The target is a response regulator transcription factor, or one domain of it. Its site is largely helical, with two hydrophobic patches bordered by charged residues.

Target sequence: MAPLRVVIAEDQVLLRAGLSRLLQDAGMEVVGEAGDAPDLLRKVAAHHPDVAITDVQMPPDHADDGLRAAIAIRREHPGVGVLVLSQFSDERYALDLIGDDAAGVGYLLKDRVADLDAFADAVRRVAAGGSALDPEVVGLMVGRRRRDDPLQTLTPREREVLALMAEGRSNSGIADALHLSLAAVEKNVTRIFTRLDLGHEPGDHRRVLAVLTLLRAG

The starting design is an 87-residue minibinder with three helices: SEELEERLRRAYGEFEWMLIVAVLLMKRLRKDPSFSPEEVREVRDAFREELEKLFEAFRKAFNEYFESLGFDLRFKESMFEGFARDV

Backbone model:
């Protein structure tokens, strides 16, 4: 059985080499590599891959050049699957990519790549003319669900405490602002870390991750 | 500001993406007998060098954003090892 032929677009050289190796270890052949969106289009035209993989944001503008290239590939090379990787949920990007047909289309959040077997399966589905749409993005597209957001597990008081943490206030500053004892604030902070599944991280690391969780939800 | 927030989100995303790829690749290379320990160390060192650069950019963007809003939350250089432990 011939391996799937893949073109990847990644502007950082070390990432490109690493991702190429991971795809090869999954039994795929990387037939072309591109460092920017125009080069991705050239490599697709030259190599006729089964699937092209790109970030949304590629040079030259680092805005949505990779997405636009993927859309162009779908129109100009309909036999080539396209899989777009994004740092953020944005149903507008996914809708633009799909147009009126999700066949041969993938749109995944980059953190899904951490499960390499699932990622490789998604690549194979897109290459075969199927689709691989991130469930979080699909939920946004159909309006059925906001992101499955750890912040939804927090009580109203815990959300107030997290918001003040994100403002940079110390636990004593939070206590003053909310008219709570320091002990009550510390209890809320511990509960926040538990609910966000950060209980095993170092303390300063946990506060950074908790705040980043709030910013990513926003 | 929204500009600083976007820079922070981008800087963290770039760091996180490099970290994901590095962790996945190192896990596979360490199990692959066709790679010598020296070759594995060379790849690890290349990833860690890039991760350190991206982490510093993330750390600076974090501190600038939260400082601009009057935040007392500081992201320290020493936190790099907590993120990079599996690389």
């Amino acid at each position: 059985m011939a391996p799937l032929r893949v073109v990847i677009a990644e502007d950082q050289v070390l990432l490109r080499a690493g991702l190429s190796r991971l795809l090869q270890d999954a039994g795929m052949e990387v037939v072309g590599e591109a460092g920017d969106a125009p080069d991705l289009l050239r490599k697709v035209a030259a190599h006729h891959p089964d699937v092209a993989i790109t970030d949304v944001q590629m040079p030259p503008d680092h805005a949505d050049d990779g997405l636009r290239a993927a859309i162009a590939i779908r129109r100009e090379h309909p036999g080539v699957g396209v899989l777009v990787l994004s740092q953020f949920s944005d149903e507008r990007y996914a809708l633009d990519l799909i147009g009126d047909d999700a066949a041969g289309v993938g749109y995944l959040l980059k953190d899904r790549v951490a499960d390499l077997d699932a990622f490789a399966d998604a690549v194979r589905r897109v290459a075969a003319g199927g689709s691989a749409l991130d469930p979080e993005v699909v939920g946004l597209m159909v309006g059925r669900r906001r992101r499955d957001d750890p912040l939804q597990t927090l009580t109203p008081r815990e959300r107030e405490v997290l918001a003040l943490m994100a403002e940079g206030r110390s636990n004593s500053g939070i206590a003053d602002a909310l008219h709570l004892s320091l002990a009550a604030v510390e209890k809320n902070v511990t509960r926040i870390f538990t609910r966000l599944d950060l209980g095993h991280e170092p303390g300063d690391h946990r506060r950074v991750l908790a705040v980043l969780t709030l910013l990513r939800a926003g | 500001s929204e500009e600083l927030e976007e820079r922070l989100r981008r800087a963290y995303g770039e760091f996180e993406w490099m970290l994901i790829v590095a962790v996945l690749l190192m896990k596979r290379l360490r199990k692959d007998p066709s790679f010598s320990p020296e070759e594995v160390r060379e790849v690890r060192d290349a990833f860690r060098e890039e991760l350190e650069k991206l982490f510093e950019a993330f750390r600076k963007a974090f501190n600038e954003y939260f400082e601009s809003l009057g935040f007392d939350l500081r992201f320290k250089e020493s936190m790099f090892e907590g993120f990079a432990r599996d690389v």

Binder helix 1 lies along the patch formed by target L15, L22 and V113, while aromatic residues from across the binder cover the other, around target V208, L212 and L215. Every structure and outcome here comes from computation, and no affinity has been measured. Mutations are always in the binder, and target residues are marked as such.

Q: What does L25->Y in helix 1 do to the starting design?

A: Predicted affinity decreases sharply. L25 rests against target R21 and L22, and the tyrosine design cannot be placed reliably, perhaps because the ring is too bulky there. The start remains the working design.

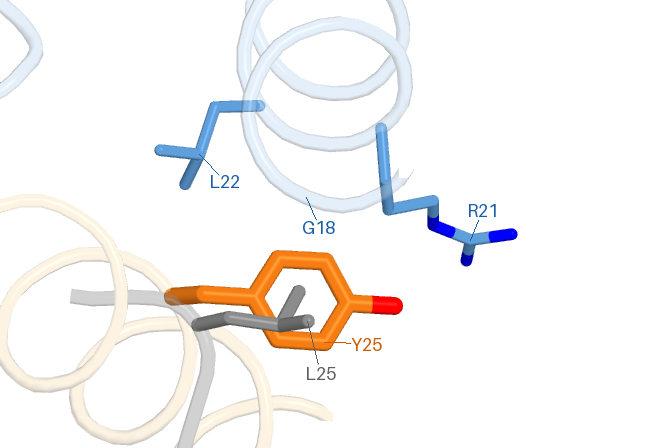
L25->Y beside target G18, R21 and L22, with the old side chain gray, the new one orange and target residues blue. Dashes in these pictures mark polar contacts in a single prediction; the text follows the consensus of the predictions, so the two can differ.

Q: How does M18->K in helix 1 fare with the loop mutation L73->Y?

A: By the model, this design is far less likely to bind. M18 contacts target Q12 and L15, and L73 contacts target R207 and V211. No dependable complex emerges. Burying lysine's charge could be responsible, but so could the larger tyrosine.

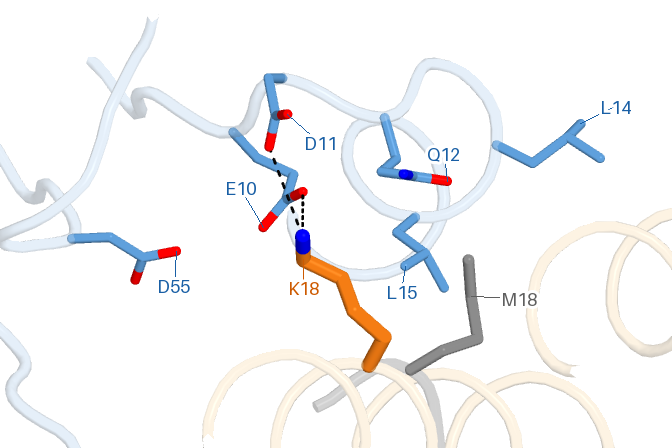
M18->K near target E10, Q12, L14 and L15.

Q: What follows from R28->S, toward the end of helix 1?

A: Predicted affinity increases, and this becomes the working design. Arginine lies against target L22 and L116 and forms a salt bridge with target D25. Serine instead hydrogen-bonds to target R21 and D25. A small, neutral hydroxyl may suit these opposite charges better than a long, positive side chain.

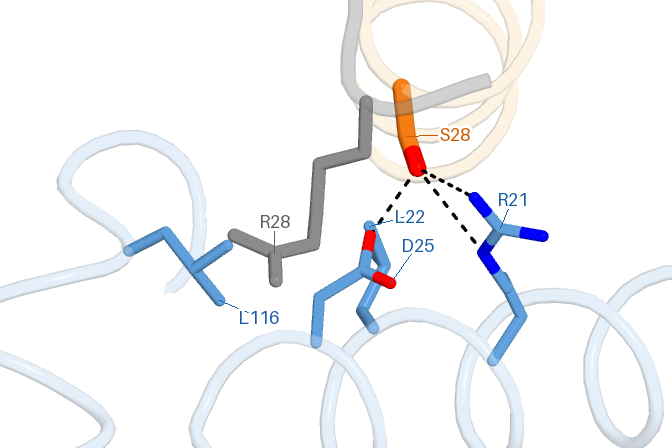
R28->S with target R21, L22, D25 and L116.

Q: Suppose W17->V in helix 1 accompanies F75->R in a loop. What happens?

A: There is a large drop in predicted affinity. W17 hydrogen-bonds to target E10 and nestles among target L15, L19, L85, K110 and V113, while F75 covers target V208. The model finds no convincing arrangement, plausibly because both mutations remove aromatic packing.

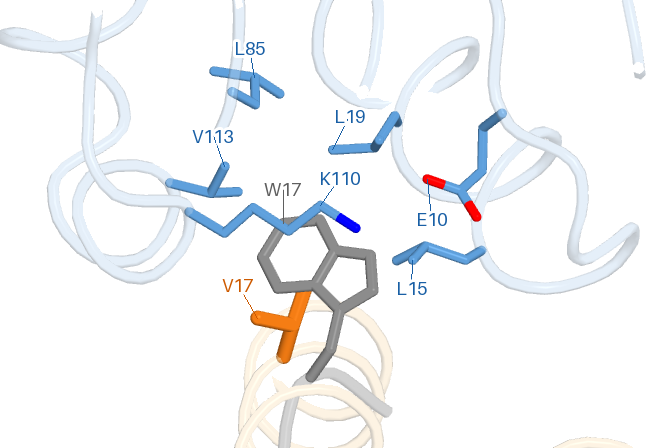
W17->V amid target E10, L15, L19, L85, K110 and V113.

Q: And W17->K on its own?

A: Binding becomes much less likely in the model, which yields no trustworthy complex. Lysine could in principle pair with target E10, but its thin, charged chain probably cannot replace the broad indole ring in this mostly hydrophobic pocket.

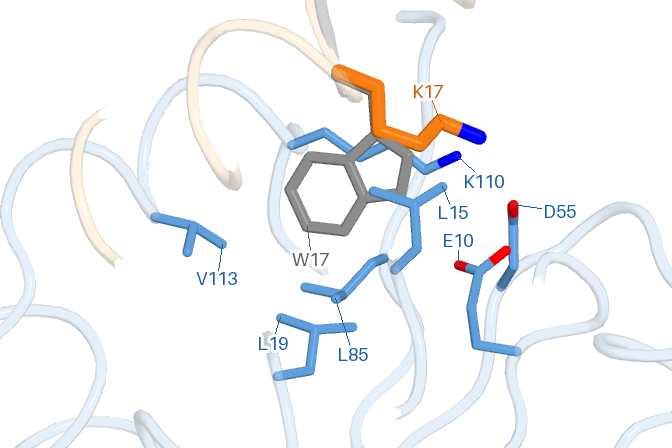
W17->K overlaid on the earlier design's pose, near target E10, L15, L85 and K110.

Q: What comes of pairing R10->D and L24->V in helix 1?

A: Predicted affinity falls steeply. In the working design, R10 hydrogen-bonds to target Q57 and L24 meets target L22 and V113. One mutation reverses a charge and both shorten a side chain, but with no reliable structure their shares are unclear.

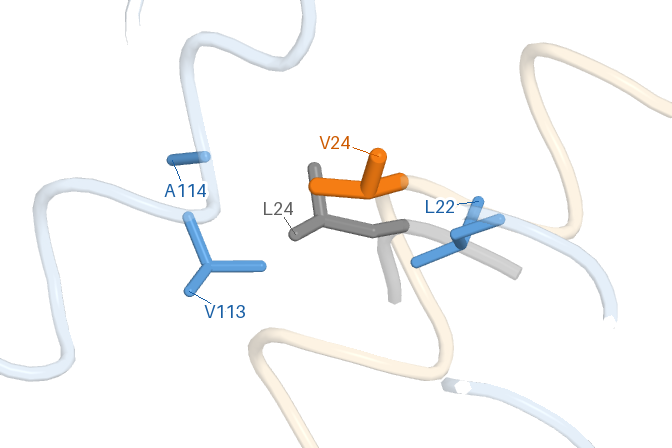
L24->V beside target L22, V113 and A114.

Q: What about V21->F in helix 1 together with G82->Y in helix 3?

A: The model makes this design far less likely to bind. V21 fits against target L15, G18 and L19, whereas G82 only grazes target E201 and H205. The new complex is too uncertain to interpret, though either added ring might crowd the interface.

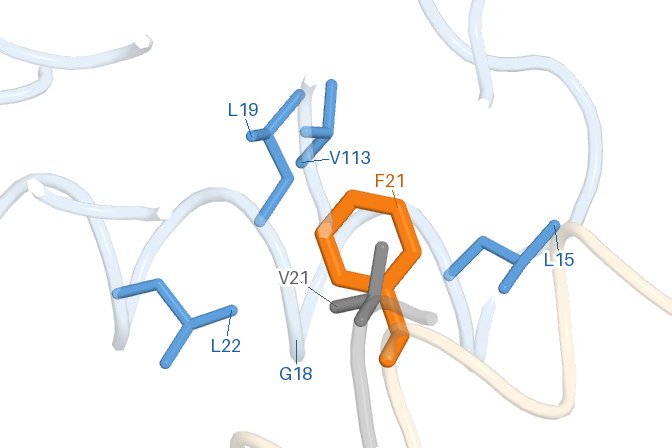
V21->F among target L15, G18, L19, L22 and V113.

Q: What does L24->V do alone?

A: Predicted affinity decreases. Valine keeps target L22 but trades target V113 for target A114 and L116, and binder S28 loses its hydrogen bond to target R21. Leucine's reach and greater preference for helices may both matter. The earlier paired design fares worse, suggesting that R10->D adds its own cost there.

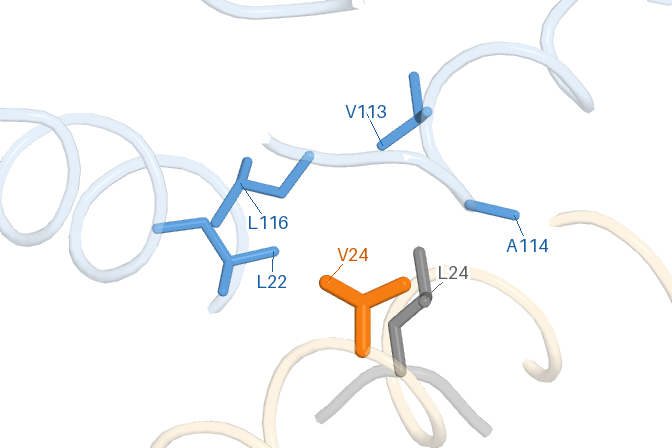
L24->V with target L22, V113, A114 and L116.

Q: How does the working design respond to R10->L with L25->Q?

A: It loses a great deal of predicted affinity. Leucine cannot make the hydrogen bond that R10 offers target Q57, and glutamine puts a polar amide where L25 lies against target G18 and R21. Either could explain why the model settles on no clear placement.

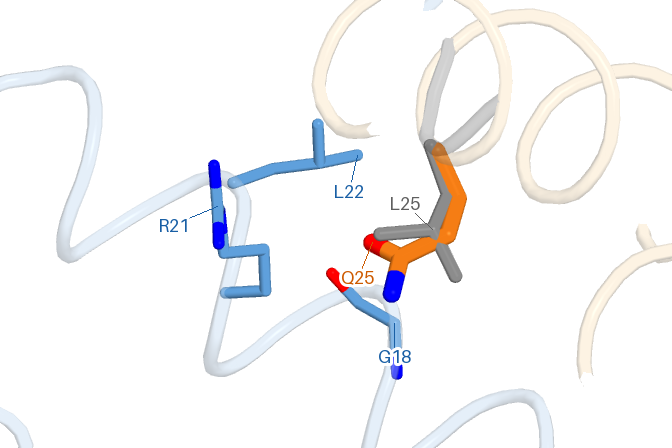
L25->Q overlaid on the earlier design's pose, beside target G18, R21 and L22.

Q: What is the effect of V21->M combined with A46->W in helix 2?

A: The design is less likely to bind, by the model. Methionine keeps valine's contacts and also reaches target L22, while tryptophan, like alanine, meets target L14. Elsewhere, W17 loses target L19 and F83 loses target L209. The added bulk may loosen the fit at other positions.

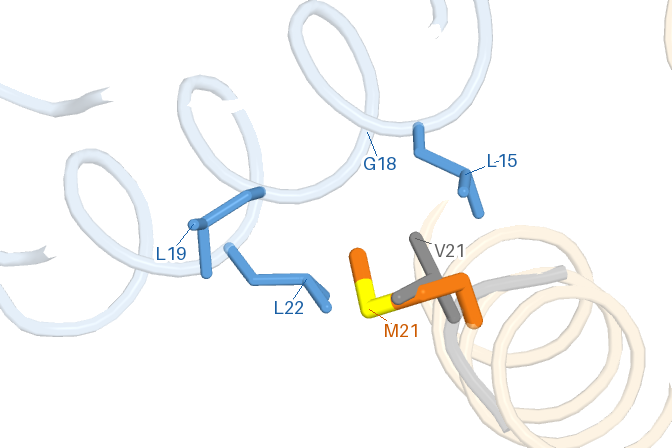
V21->M near target L15, G18, L19 and L22.

Q: Which way does L24->F move the prediction?

A: Predicted affinity decreases greatly. Leucine sits between target L22 and V113, and phenylalanine leaves no credible complex. Since the smaller valine also does worse than leucine, this position appears to depend on shape as well as hydrophobicity.

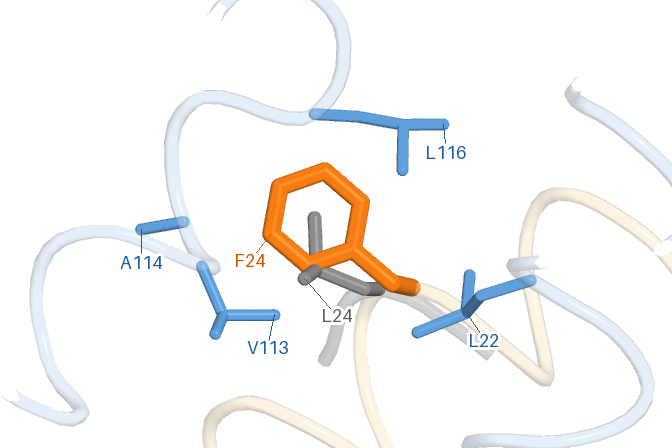
L24->F beside target L22, V113, A114 and L116.

Q: What results from R10->Q alongside F47->Y in helix 2?

A: Binding is more likely by the model, and both mutations enter the working design. Glutamine preserves the hydrogen bond to target Q57. Tyrosine still rests on target L14 and adds hydrogen bonds to the backbone of target L14 and G18. Its hydroxyl is a plausible source of the gain, but neither mutation is tested alone.

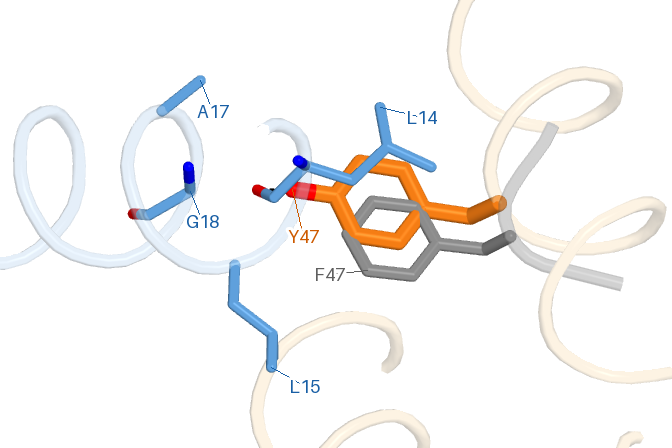
F47->Y with target L14, L15, A17 and G18.

Q: How do the neighboring mutations S28->D and L29->K fare?

A: They bring a large decrease in predicted affinity. Aspartate gives up serine's hydrogen bonds and places a negative charge by target D25. Lysine places a positive charge by target R21, which leucine only brushes. Repulsion at one or both positions is the likely cause.

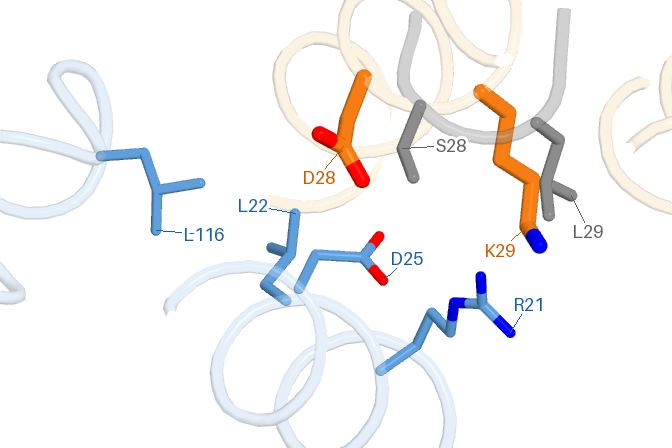
S28->D and L29->K near target R21, L22, D25 and L116.

Q: What if L25->Q is paired with E50->T in helix 2?

A: This design is much less likely to bind, according to the model. L25 contacts target G18 and R21, and E50 lies along target L14, but their replacements cannot be positioned with confidence. Both designs carrying L25->Q do poorly, which casts suspicion on glutamine without isolating it.

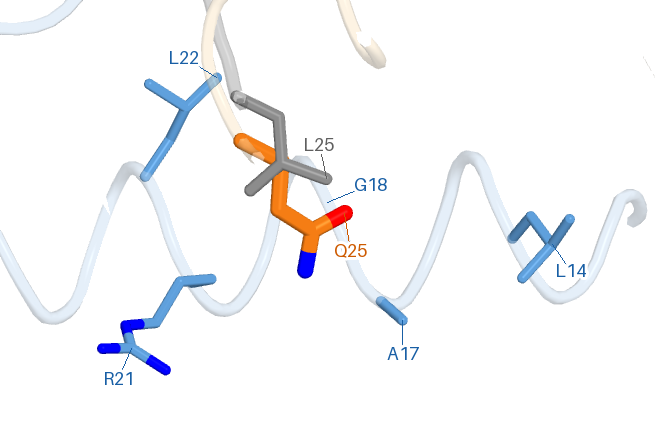
L25->Q near target L14, A17, G18, R21 and L22.

Q: What do E5->R in helix 1 and F35->V in a loop do together?

A: Predicted affinity increases, so the working design takes both. E5 scarcely reaches target L215, whereas arginine lies against target G218. Position 35 stays at the fringe of target R21 with either side chain. Other contacts rearrange, with F62 moving from target V208 to target L215 and F83 picking up target V208. These changes do not clearly explain the gain.

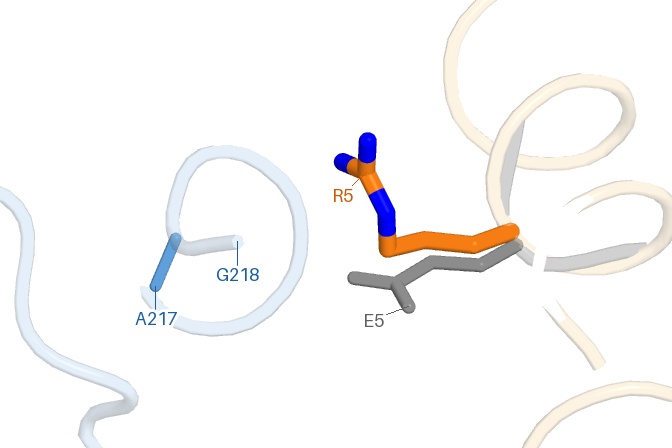
E5->R beside target A217 and G218, with the old binder overlaid on the new pose.

Q: What happens with V21->Y and S28->E?

A: Predicted affinity drops heavily, and no reliable structure results. Tyrosine may be too large for valine's place against target L15 and G18, in keeping with the other enlargements there. Glutamate may also repel target D25, to which serine hydrogen-bonds.

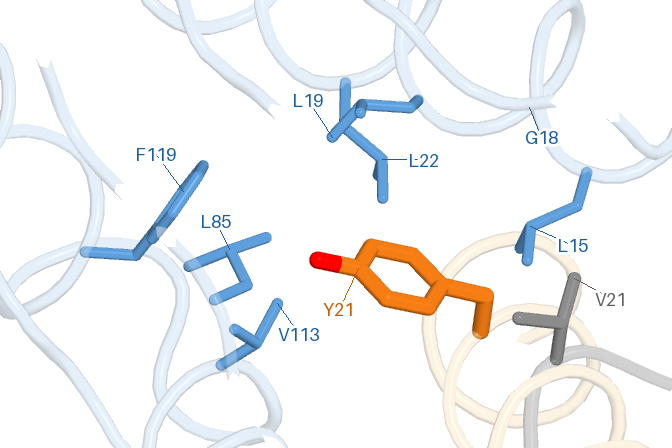
V21->Y amid target L15, G18, L19, L22, L85 and V113.

Q: How does W17->F with Y47->N compare with the working design?

A: By the model, it is less likely to bind. Phenylalanine retains much of the pocket packing but loses target L85 and the hydrogen bond to target E10. Asparagine hardly reaches target L14 and lacks tyrosine's backbone hydrogen bond. The binder also shifts, and either set of losses could contribute.

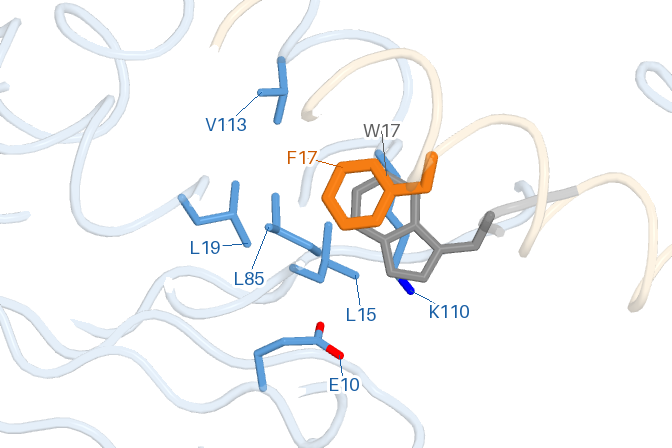
W17->F among target E10, L15, L19, L85, K110 and V113.

Q: What comes of Q10->H with the loop mutation F71->Q?

A: Predicted affinity rises, and both mutations are kept. Histidine, like glutamine in the working design, only skims target Q57 and Q87. F71 by now has no consistent contact, but Q71 lies against target E167 and G168 and hydrogen-bonds to the backbone of target E167. An amide may suit this polar edge, although the second mutation and a shift of the binder leave the credit uncertain.

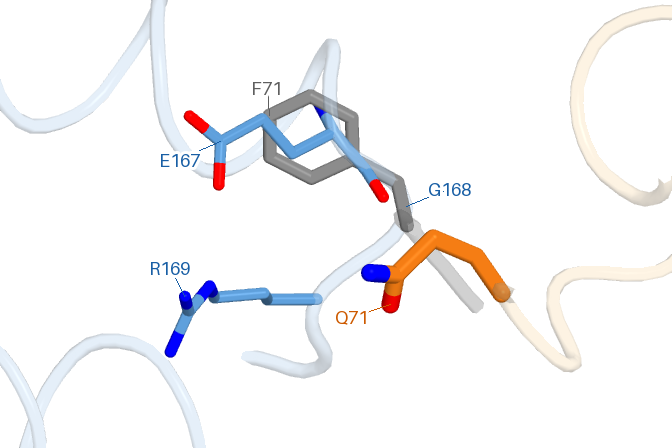
F71->Q near target E167, G168 and R169, with the old binder overlaid on the new pose.

This last design is the best overall, with predicted affinity far above that of the start. It carries E5->R, R10->H, R28->S, F35->V, F47->Y and F71->Q.

Final sequence: SEELRERLRHAYGEFEWMLIVAVLLMKSLRKDPSVSPEEVREVRDAYREELEKLFEAFRKAFNEYFESLGQDLRFKESMFEGFARDV

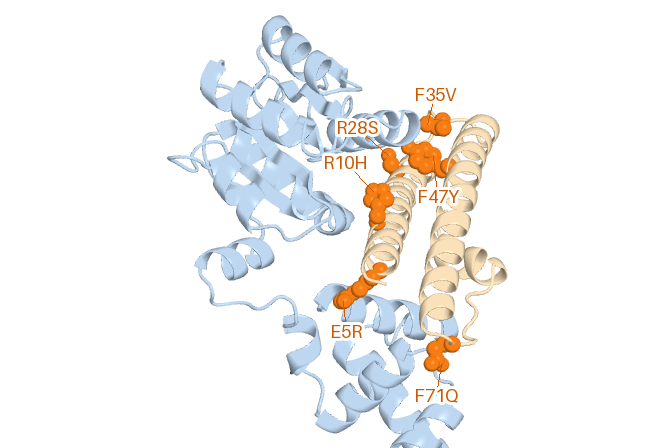
The final complex, with the target pale blue, the binder pale orange and side chains that differ from the start as orange spheres.

Against this target, the predictions favor a closely fitted hydrophobic face on binder helix 1. Tryptophan at 17 fills a pocket while hydrogen-bonding to target E10, supported by methionine at 18, a compact valine at 21 and leucines at 24 and 25. Binder Y12, F58, F62, Y65, F66, F75 and F83 cover the second patch, though none is tested singly.

At the edges, the predictions favor neutral hydrogen-bonding groups: most clearly serine at 28 and, on the evidence of paired mutations, tyrosine at 47 and glutamine at 71. They argue against shrinking or charging position 17, enlarging 21 or 25, resizing 24, and placing like charges beside target R21 and D25.